Mutating an antibody Fv against a bacterial DUF1653 domain-containing protein

The target is a bacterial DUF1653 domain-containing protein: MKVKKGIYKHFKGHTYKVIGIGRHSESLEEFVVYINTEDENDIWLRPEKMFLENVTKDGETFPRFQFIKED

The starting Fv, with its heavy chain (HC) and light chain (LC) each numbered sequentially: VH: EVKLVESGPELKKPGETVKISCKASGFYSTNSHMNWVKQAPGKGLKWMGWINTKTGEPTYADDFKGRFAFSLETSASTAYLQINNLKNEDTATYFCARDRENDDPLEYWGQGTTLTVSS VL: DIVMTQAPATLSVTPGDRVSLSCRASQSVSSYLYWYQQKSHESPRLLLKYASTLMSGIPSRFSGSGSGSDFTLTINSVEPEDVGMYYCQNDYGVPATFGGGTKLEIK

The predicted pose of the binder on its target:
Amino acid sequence: MKVKKGIYKHFKGHTYKVIGIGRHSESLEEFVVYINTEDENDIWLRPEKMFLENVTKDGETFPRFQFIKED
Amino acid sequence: EVKLVESGPELKKPGETVKISCKASGFYSTNSHMNWVKQAPGKGLKWMGWINTKTGEPTYADDFKGRFAFSLETSASTAYLQINNLKNEDTATYFCARDRENDDPLEYWGQGTTLTVSS
Amino acid sequence: DIVMTQAPATLSVTPGDRVSLSCRASQSVSSYLYWYQQKSHESPRLLLKYASTLMSGIPSRFSGSGSGSDFTLTINSVEPEDVGMYYCQNDYGVPATFGGGTKLEIK
């Protein structure tokens, strides 16, 4: 399942921009590449399965990273 | 070097107020949270909540809603834990602990502040 | 809240023993499970993140396994400096709860 490029909000309150999917050159594991929207040099990699995981709060389950819009 | 330095030990009486500080240095990411963790004497770690270091928005665990307040002084790179109307059961070591970024564990820990509340 | 249950409460071992510490969650936490070590009079230290990822500077005798609701911290050959408390923590839910801890001690 592909992760859309665009703006996401993390459940802990920070906003990120997903710029694509990267592949580890040796393991071939796929990572979501995302950046701090206030600092384009603050680049993060998250395994795709972990990026798509849910969180539980107050008895409800929802995405850890919520897609907001394309950019 | 990333460091968290907490204020020194406190000796207080019931009903008083304490304010514990945690000064951060060496962090490069703005997308972090300062967490507070309580450890009563001889007991385990209890997560108290966090404060978003960008927005200053606190989140408290249920047991710490009320007498407890998290705040930031961003100009001094310092987070605060204030405890009002102190009770004997507030006697504990209080740690500040900080993630590196969202969804990261508590990689950085302060040295702990020992609070003793006694009559 | 997700309840984290650690077992055993106390583990008395001889140096060189292979030991395993259990951490169970009351519901699945996927791989959002962290392990910390706390030596006497010290701050906790992060050992492993995401169930099995060993942190830099942590000896290779430490390893983690499991996913979902059942997790294990293994010390392949216990050394005297490993004495202390071991805590698991989930980050799947809010609150991000700790387990009650396992005390590791030398006989």

All structures and binding effects here are computed, and would need confirming by experiment.

The first mutant combines HC N102F with LC Y32E, and its predicted affinity falls far below that of the starting design, our incumbent. HC Asn102 in CDR-H3 lies against target His10, His14 and Tyr16, while LC Tyr32 in CDR-L1 covers target Met50, Glu53 and Arg64. The mutant cannot be placed reliably on the target, so its contacts are unknown and neither mutation can be singled out.

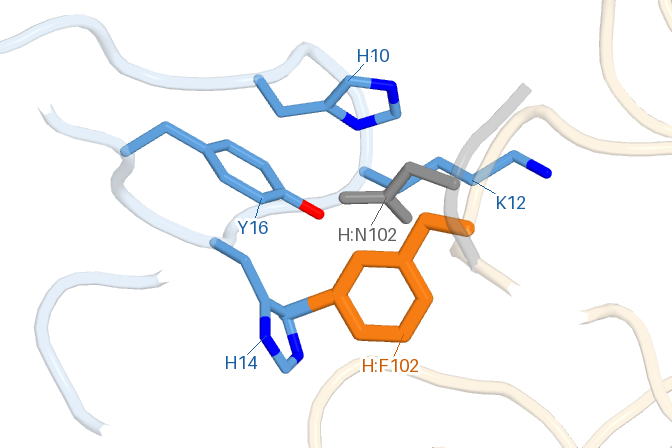
HC N102F near target His10, His14 and Tyr16, with the old side chain gray, the new one orange and target residues blue. Here and below, any dashes link polar atoms that lie close in one sampled model; a bond that most other predictions lack is treated as absent in the text.

In silico, the HC N31Y/LC Y32D mutant's affinity declines steeply relative to the incumbent. HC Asn31 in CDR-H1 normally hydrogen-bonds to target His14 and Tyr16, but again no dependable binding mode emerges. Both mutants so far replace the LC Tyr32 ring with an acid near target Glu53, a plausible liability, though their HC mutations could also be responsible.

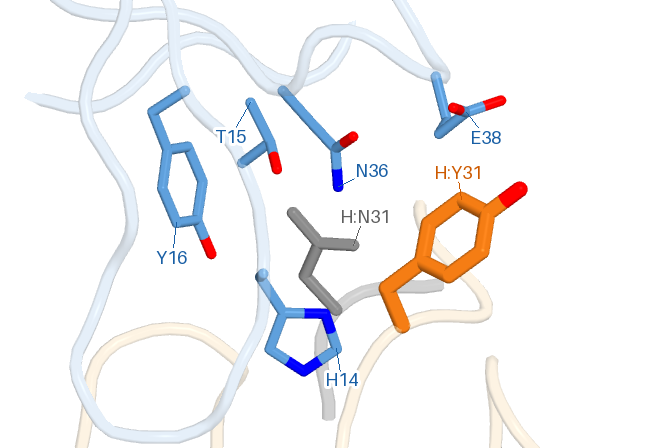
HC N31Y beside target His14, Tyr16 and Asn36.

With HC K54H, the Fv is predicted to grip the target worse. Lys54 in CDR-H2 rests on target His14 and Glu38 and forms a salt bridge with the latter. Histidine, shorter and mostly uncharged, offers only a hydrogen bond to Glu38, suggesting that reach and positive charge matter here.

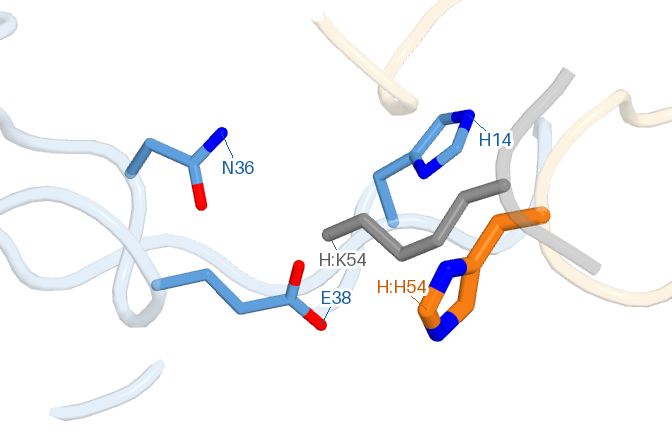
HC K54H with target His14 and Glu38.

The HC H33D/E101G mutant's computed affinity increases, and it becomes the incumbent. In CDR-H1, Asp33 keeps the histidine's hydrogen bond to target His14 but gives up its contacts with target Lys12. In CDR-H3, Glu101 had touched target Tyr16 and Trp44, whereas glycine only grazes target His14 and Tyr16. Nearby, HC Ser29 and Thr30 gain hydrogen bonds to target Asn36 and Glu38, respectively. The loops may settle more comfortably, but the contacts do not clearly explain the gain, and neither mutation can take sole credit.

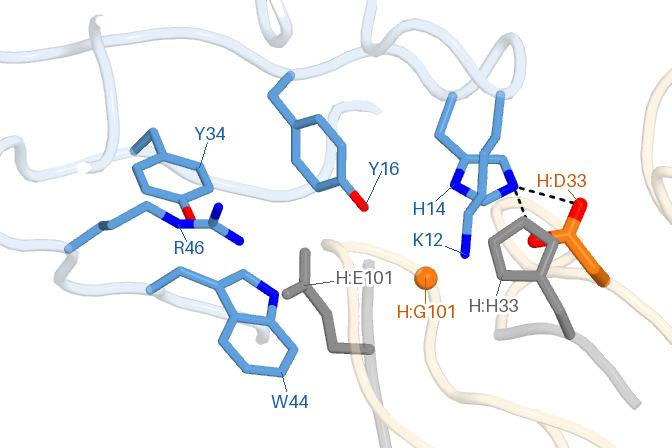
HC H33D/E101G among target Lys12, His14, Tyr16 and Trp44.

The modelled affinity of LC S31F is on par with the incumbent's. Ser31 in CDR-L1 hardly reaches target Met50. Phenylalanine does pack against it, but LC Tyr32 loses its own contact with that methionine, so one ring seems simply to replace another.

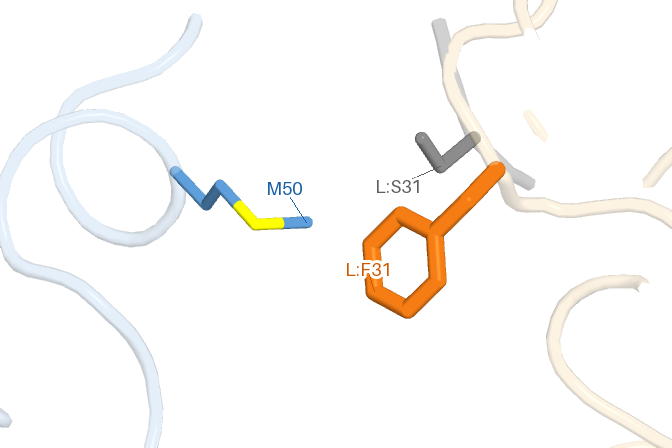
LC S31F next to target Met50.

HC D103E is expected to weaken the Fv's grip. Asp103 in CDR-H3 hydrogen-bonds to target His10 and forms salt bridges with target Arg46 and Arg64. Glutamate preserves these, but its packing shifts from the arginines toward target Phe11. The charge is unchanged, so the extra methylene probably fits this basic site less well.

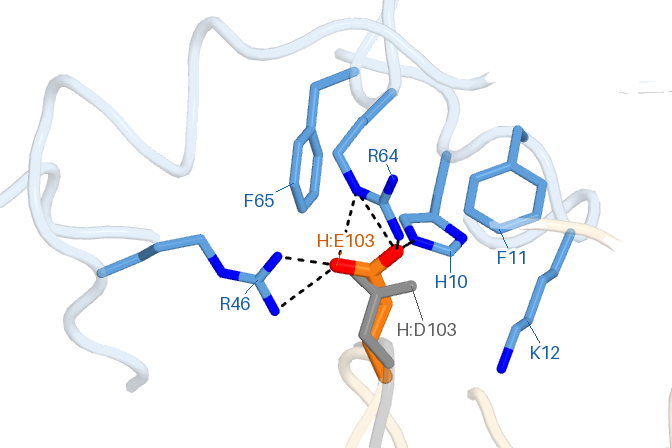
HC D103E among target His10, Phe11, Arg46 and Arg64.

The LC Y92F mutant's predicted affinity is maintained. Removing this CDR-L3 hydroxyl costs a hydrogen bond to the backbone of target Asn54, while the bond from the binder's main chain to target Arg64 survives. The hydroxyl appears dispensable.

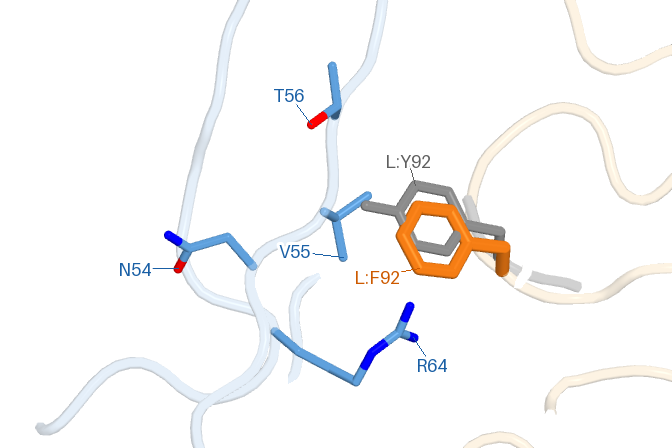
LC Y92F near target Asn54 and Arg64.

In silico, HC T30I/N102L binds more weakly than the incumbent. Ile30 leans on target Asn36 and Glu38 without threonine's hydrogen bonds to Glu38. Asn102, in this incumbent, bonds to target Tyr16, Tyr34 and Arg46 and touches target Trp44, whereas leucine only packs against Tyr16. The new nonpolar contacts may not repay what is lost, though the cost cannot be divided between the mutations.

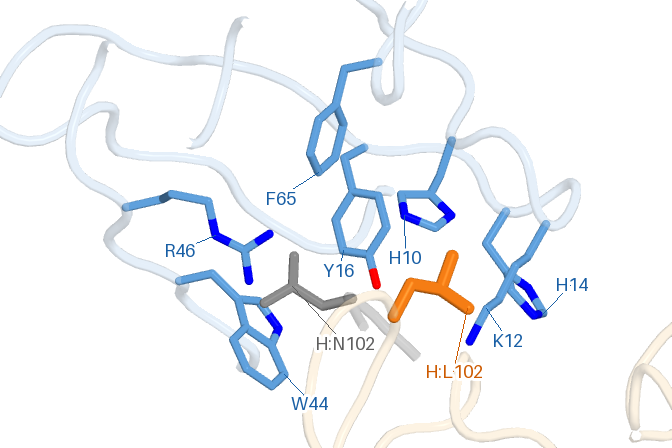
HC N102L near target Tyr16, Trp44 and Arg46.

With LC G93L, the modelled grip is about the same. Gly93 in CDR-L3 only brushes target Phe11 and Val55, while leucine packs against target Val55 and Lys57. Some polar contacts form elsewhere, and HC Asn52 loses its bond to the target Lys12 backbone. There is apparently room here, but little reward for filling it.

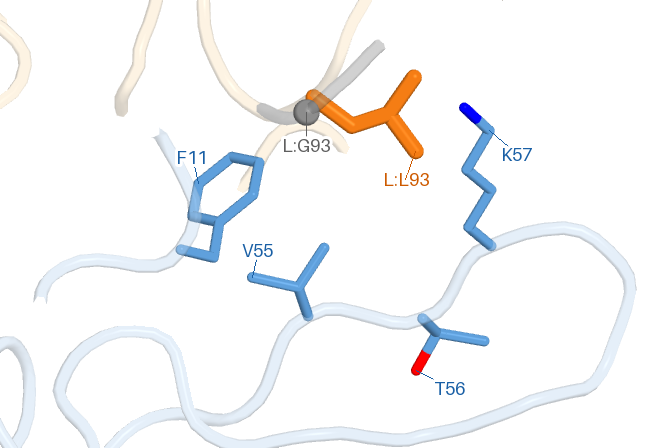
LC G93L beside target Phe11, Val55 and Lys57.

The HC Y28L/D104S mutant's computed affinity also holds steady. Tyr28 in CDR-H1 skims target Asp39, and Asp104 in CDR-H3 rests on target Trp44. Neither replacement makes a lasting contact, which suggests that both positions are peripheral.

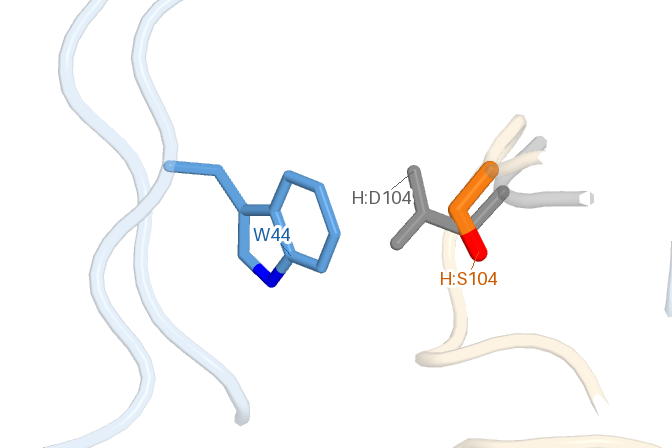
HC D104S with target Trp44.

For HC D33E, predicted affinity matches the incumbent's. Glutamate retains the hydrogen bond to target His14 and reaches far enough to touch target Lys12, while HC Asn31 and LC Tyr92 lose bonds to the target backbone. Either acid seems to serve, so Asp33 stays.

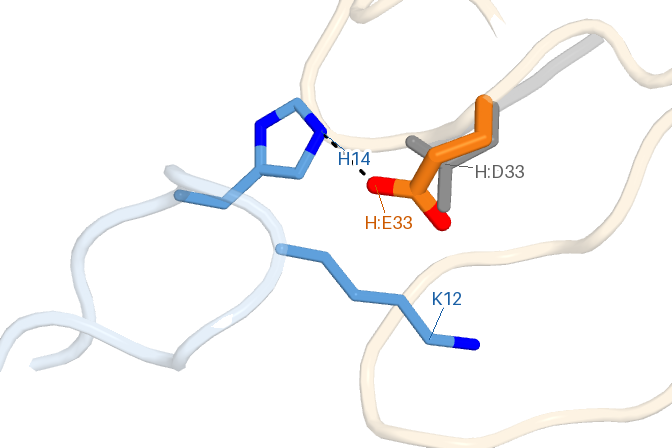
HC D33E with target Lys12 and His14.

With LC Y32W, the Fv is predicted to grip the target better, and this mutant becomes the incumbent. Tryptophan keeps tyrosine's packing on target Met50 and Arg64, and trades hydrogen bonds to target Arg46 and Arg64 for one to target Glu53. LC Tyr50 in CDR-L2 now engages Arg46 and Met50. The broad indole probably covers this patch more fully while offering its NH to the acid, which aspartate and glutamate could not do.

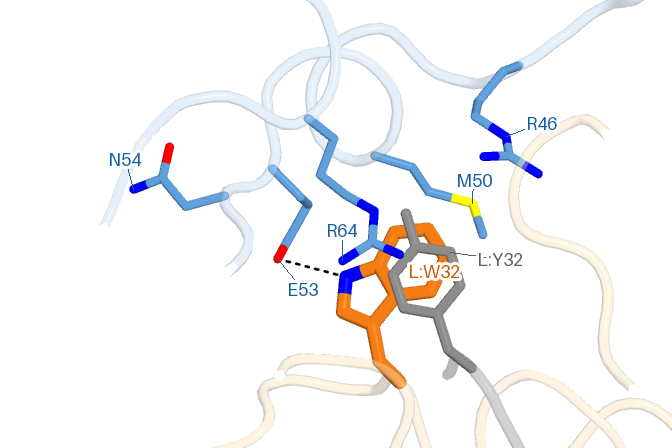
LC Y32W among target Arg46, Met50, Glu53 and Arg64.

The LC V94L mutant's expected affinity is unchanged. Both side chains at this CDR-L3 position lie against target Phe11 and Lys57, and both residues pair with target Thr56 backbone to backbone. The extra carbon finds no new partner.

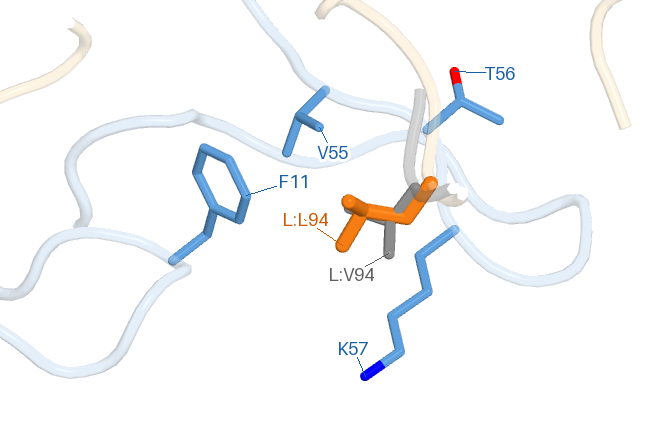
LC V94L beside target Phe11, Thr56 and Lys57.

In silico, LC Y92N is level with the incumbent. Asparagine loses the ring's packing on target Asn54 and Thr56 but keeps the main-chain hydrogen bond to Thr56. As with phenylalanine, the backbone seems to matter more than the side chain.

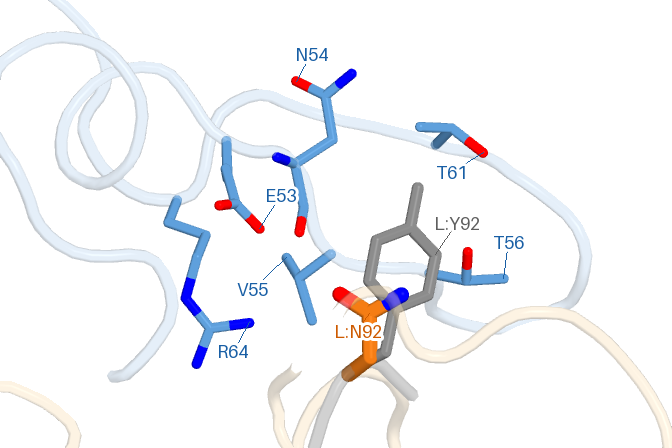
LC Y92N near target Asn54 and Thr56.

HC N102P tightens the predicted grip and becomes the incumbent. Asparagine's hydrogen bonds to target Tyr16, Tyr34 and Arg46 disappear, and proline nestles against target His10, His14 and Tyr16. HC Ser29, Thr30 and Asn31 also gain bonds to target Asp42, Asn36 and Tyr16, respectively. Those asparagine bonds are therefore not essential. The compact ring may fit these aromatics and stiffen CDR-H3 in a way leucine and phenylalanine cannot, although both were tried only alongside other mutations.

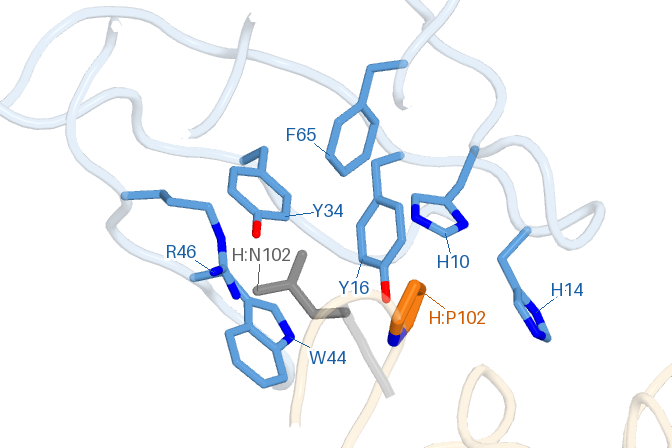
HC N102P with target His10, His14 and Tyr16.

The LC Y92Q/G93H mutant's computed affinity stays about the same. Gln92 exchanges tyrosine's packing for a hydrogen bond to the target Asn54 backbone and keeps the main-chain pairing with target Thr56. His93 rests on Thr56, which glycine scarcely reached. This stretch of CDR-L3 again appears tolerant.

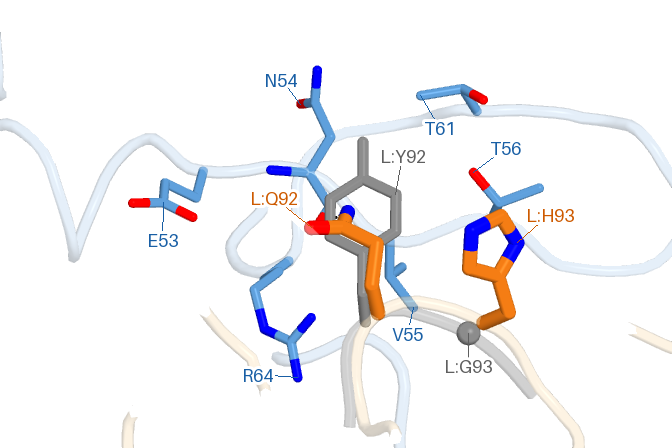
LC Y92Q/G93H beside target Asn54 and Thr56.

The best design overall carries HC H33D/E101G/N102P and LC Y32W. It has a confidently modelled interface and is predicted to bind far better than the starting Fv.

Its sequence is: VH: EVKLVESGPELKKPGETVKISCKASGFYSTNSDMNWVKQAPGKGLKWMGWINTKTGEPTYADDFKGRFAFSLETSASTAYLQINNLKNEDTATYFCARDRGPDDPLEYWGQGTTLTVSS VL: DIVMTQAPATLSVTPGDRVSLSCRASQSVSSWLYWYQQKSHESPRLLLKYASTLMSGIPSRFSGSGSGSDFTLTINSVEPEDVGMYYCQNDYGVPATFGGGTKLEIK

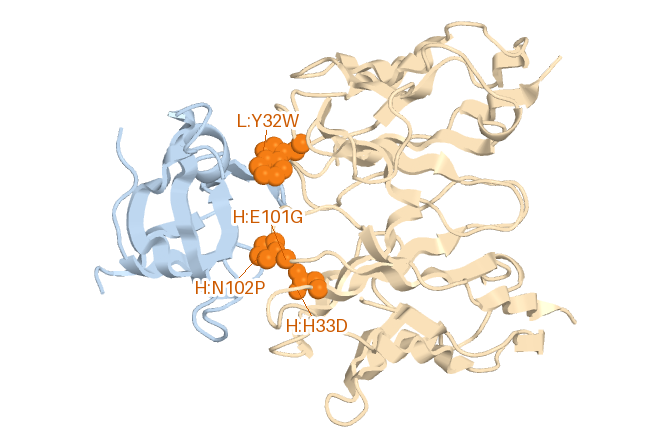
The final complex, with the target pale blue, the binder pale orange and side chains that differ from the start as orange spheres.

Against target His10, His14 and Tyr16, the predictions favor a compact proline at HC 102, supported by polar CDR-H1 residues at HC 29 to 31. They also favor an acid at HC 33 together with glycine at HC 101. Target Glu38 is best met by the long, positive HC Lys54, and target His10 and Arg64 by the short, negative HC Asp103. The patch formed by target Met50, Glu53 and Arg64 suits a large aromatic hydrogen-bond donor at LC 32, with LC Tyr50 alongside. LC 92 to 94 accept varied side chains while the backbone pairs with target Thr56.

The predictions argue against histidine at HC 54 and glutamate at HC 103. Less certainly, because these were only tried in pairs, they discourage acids at LC 32 and larger hydrophobic or aromatic side chains at HC 30, 31 and 102.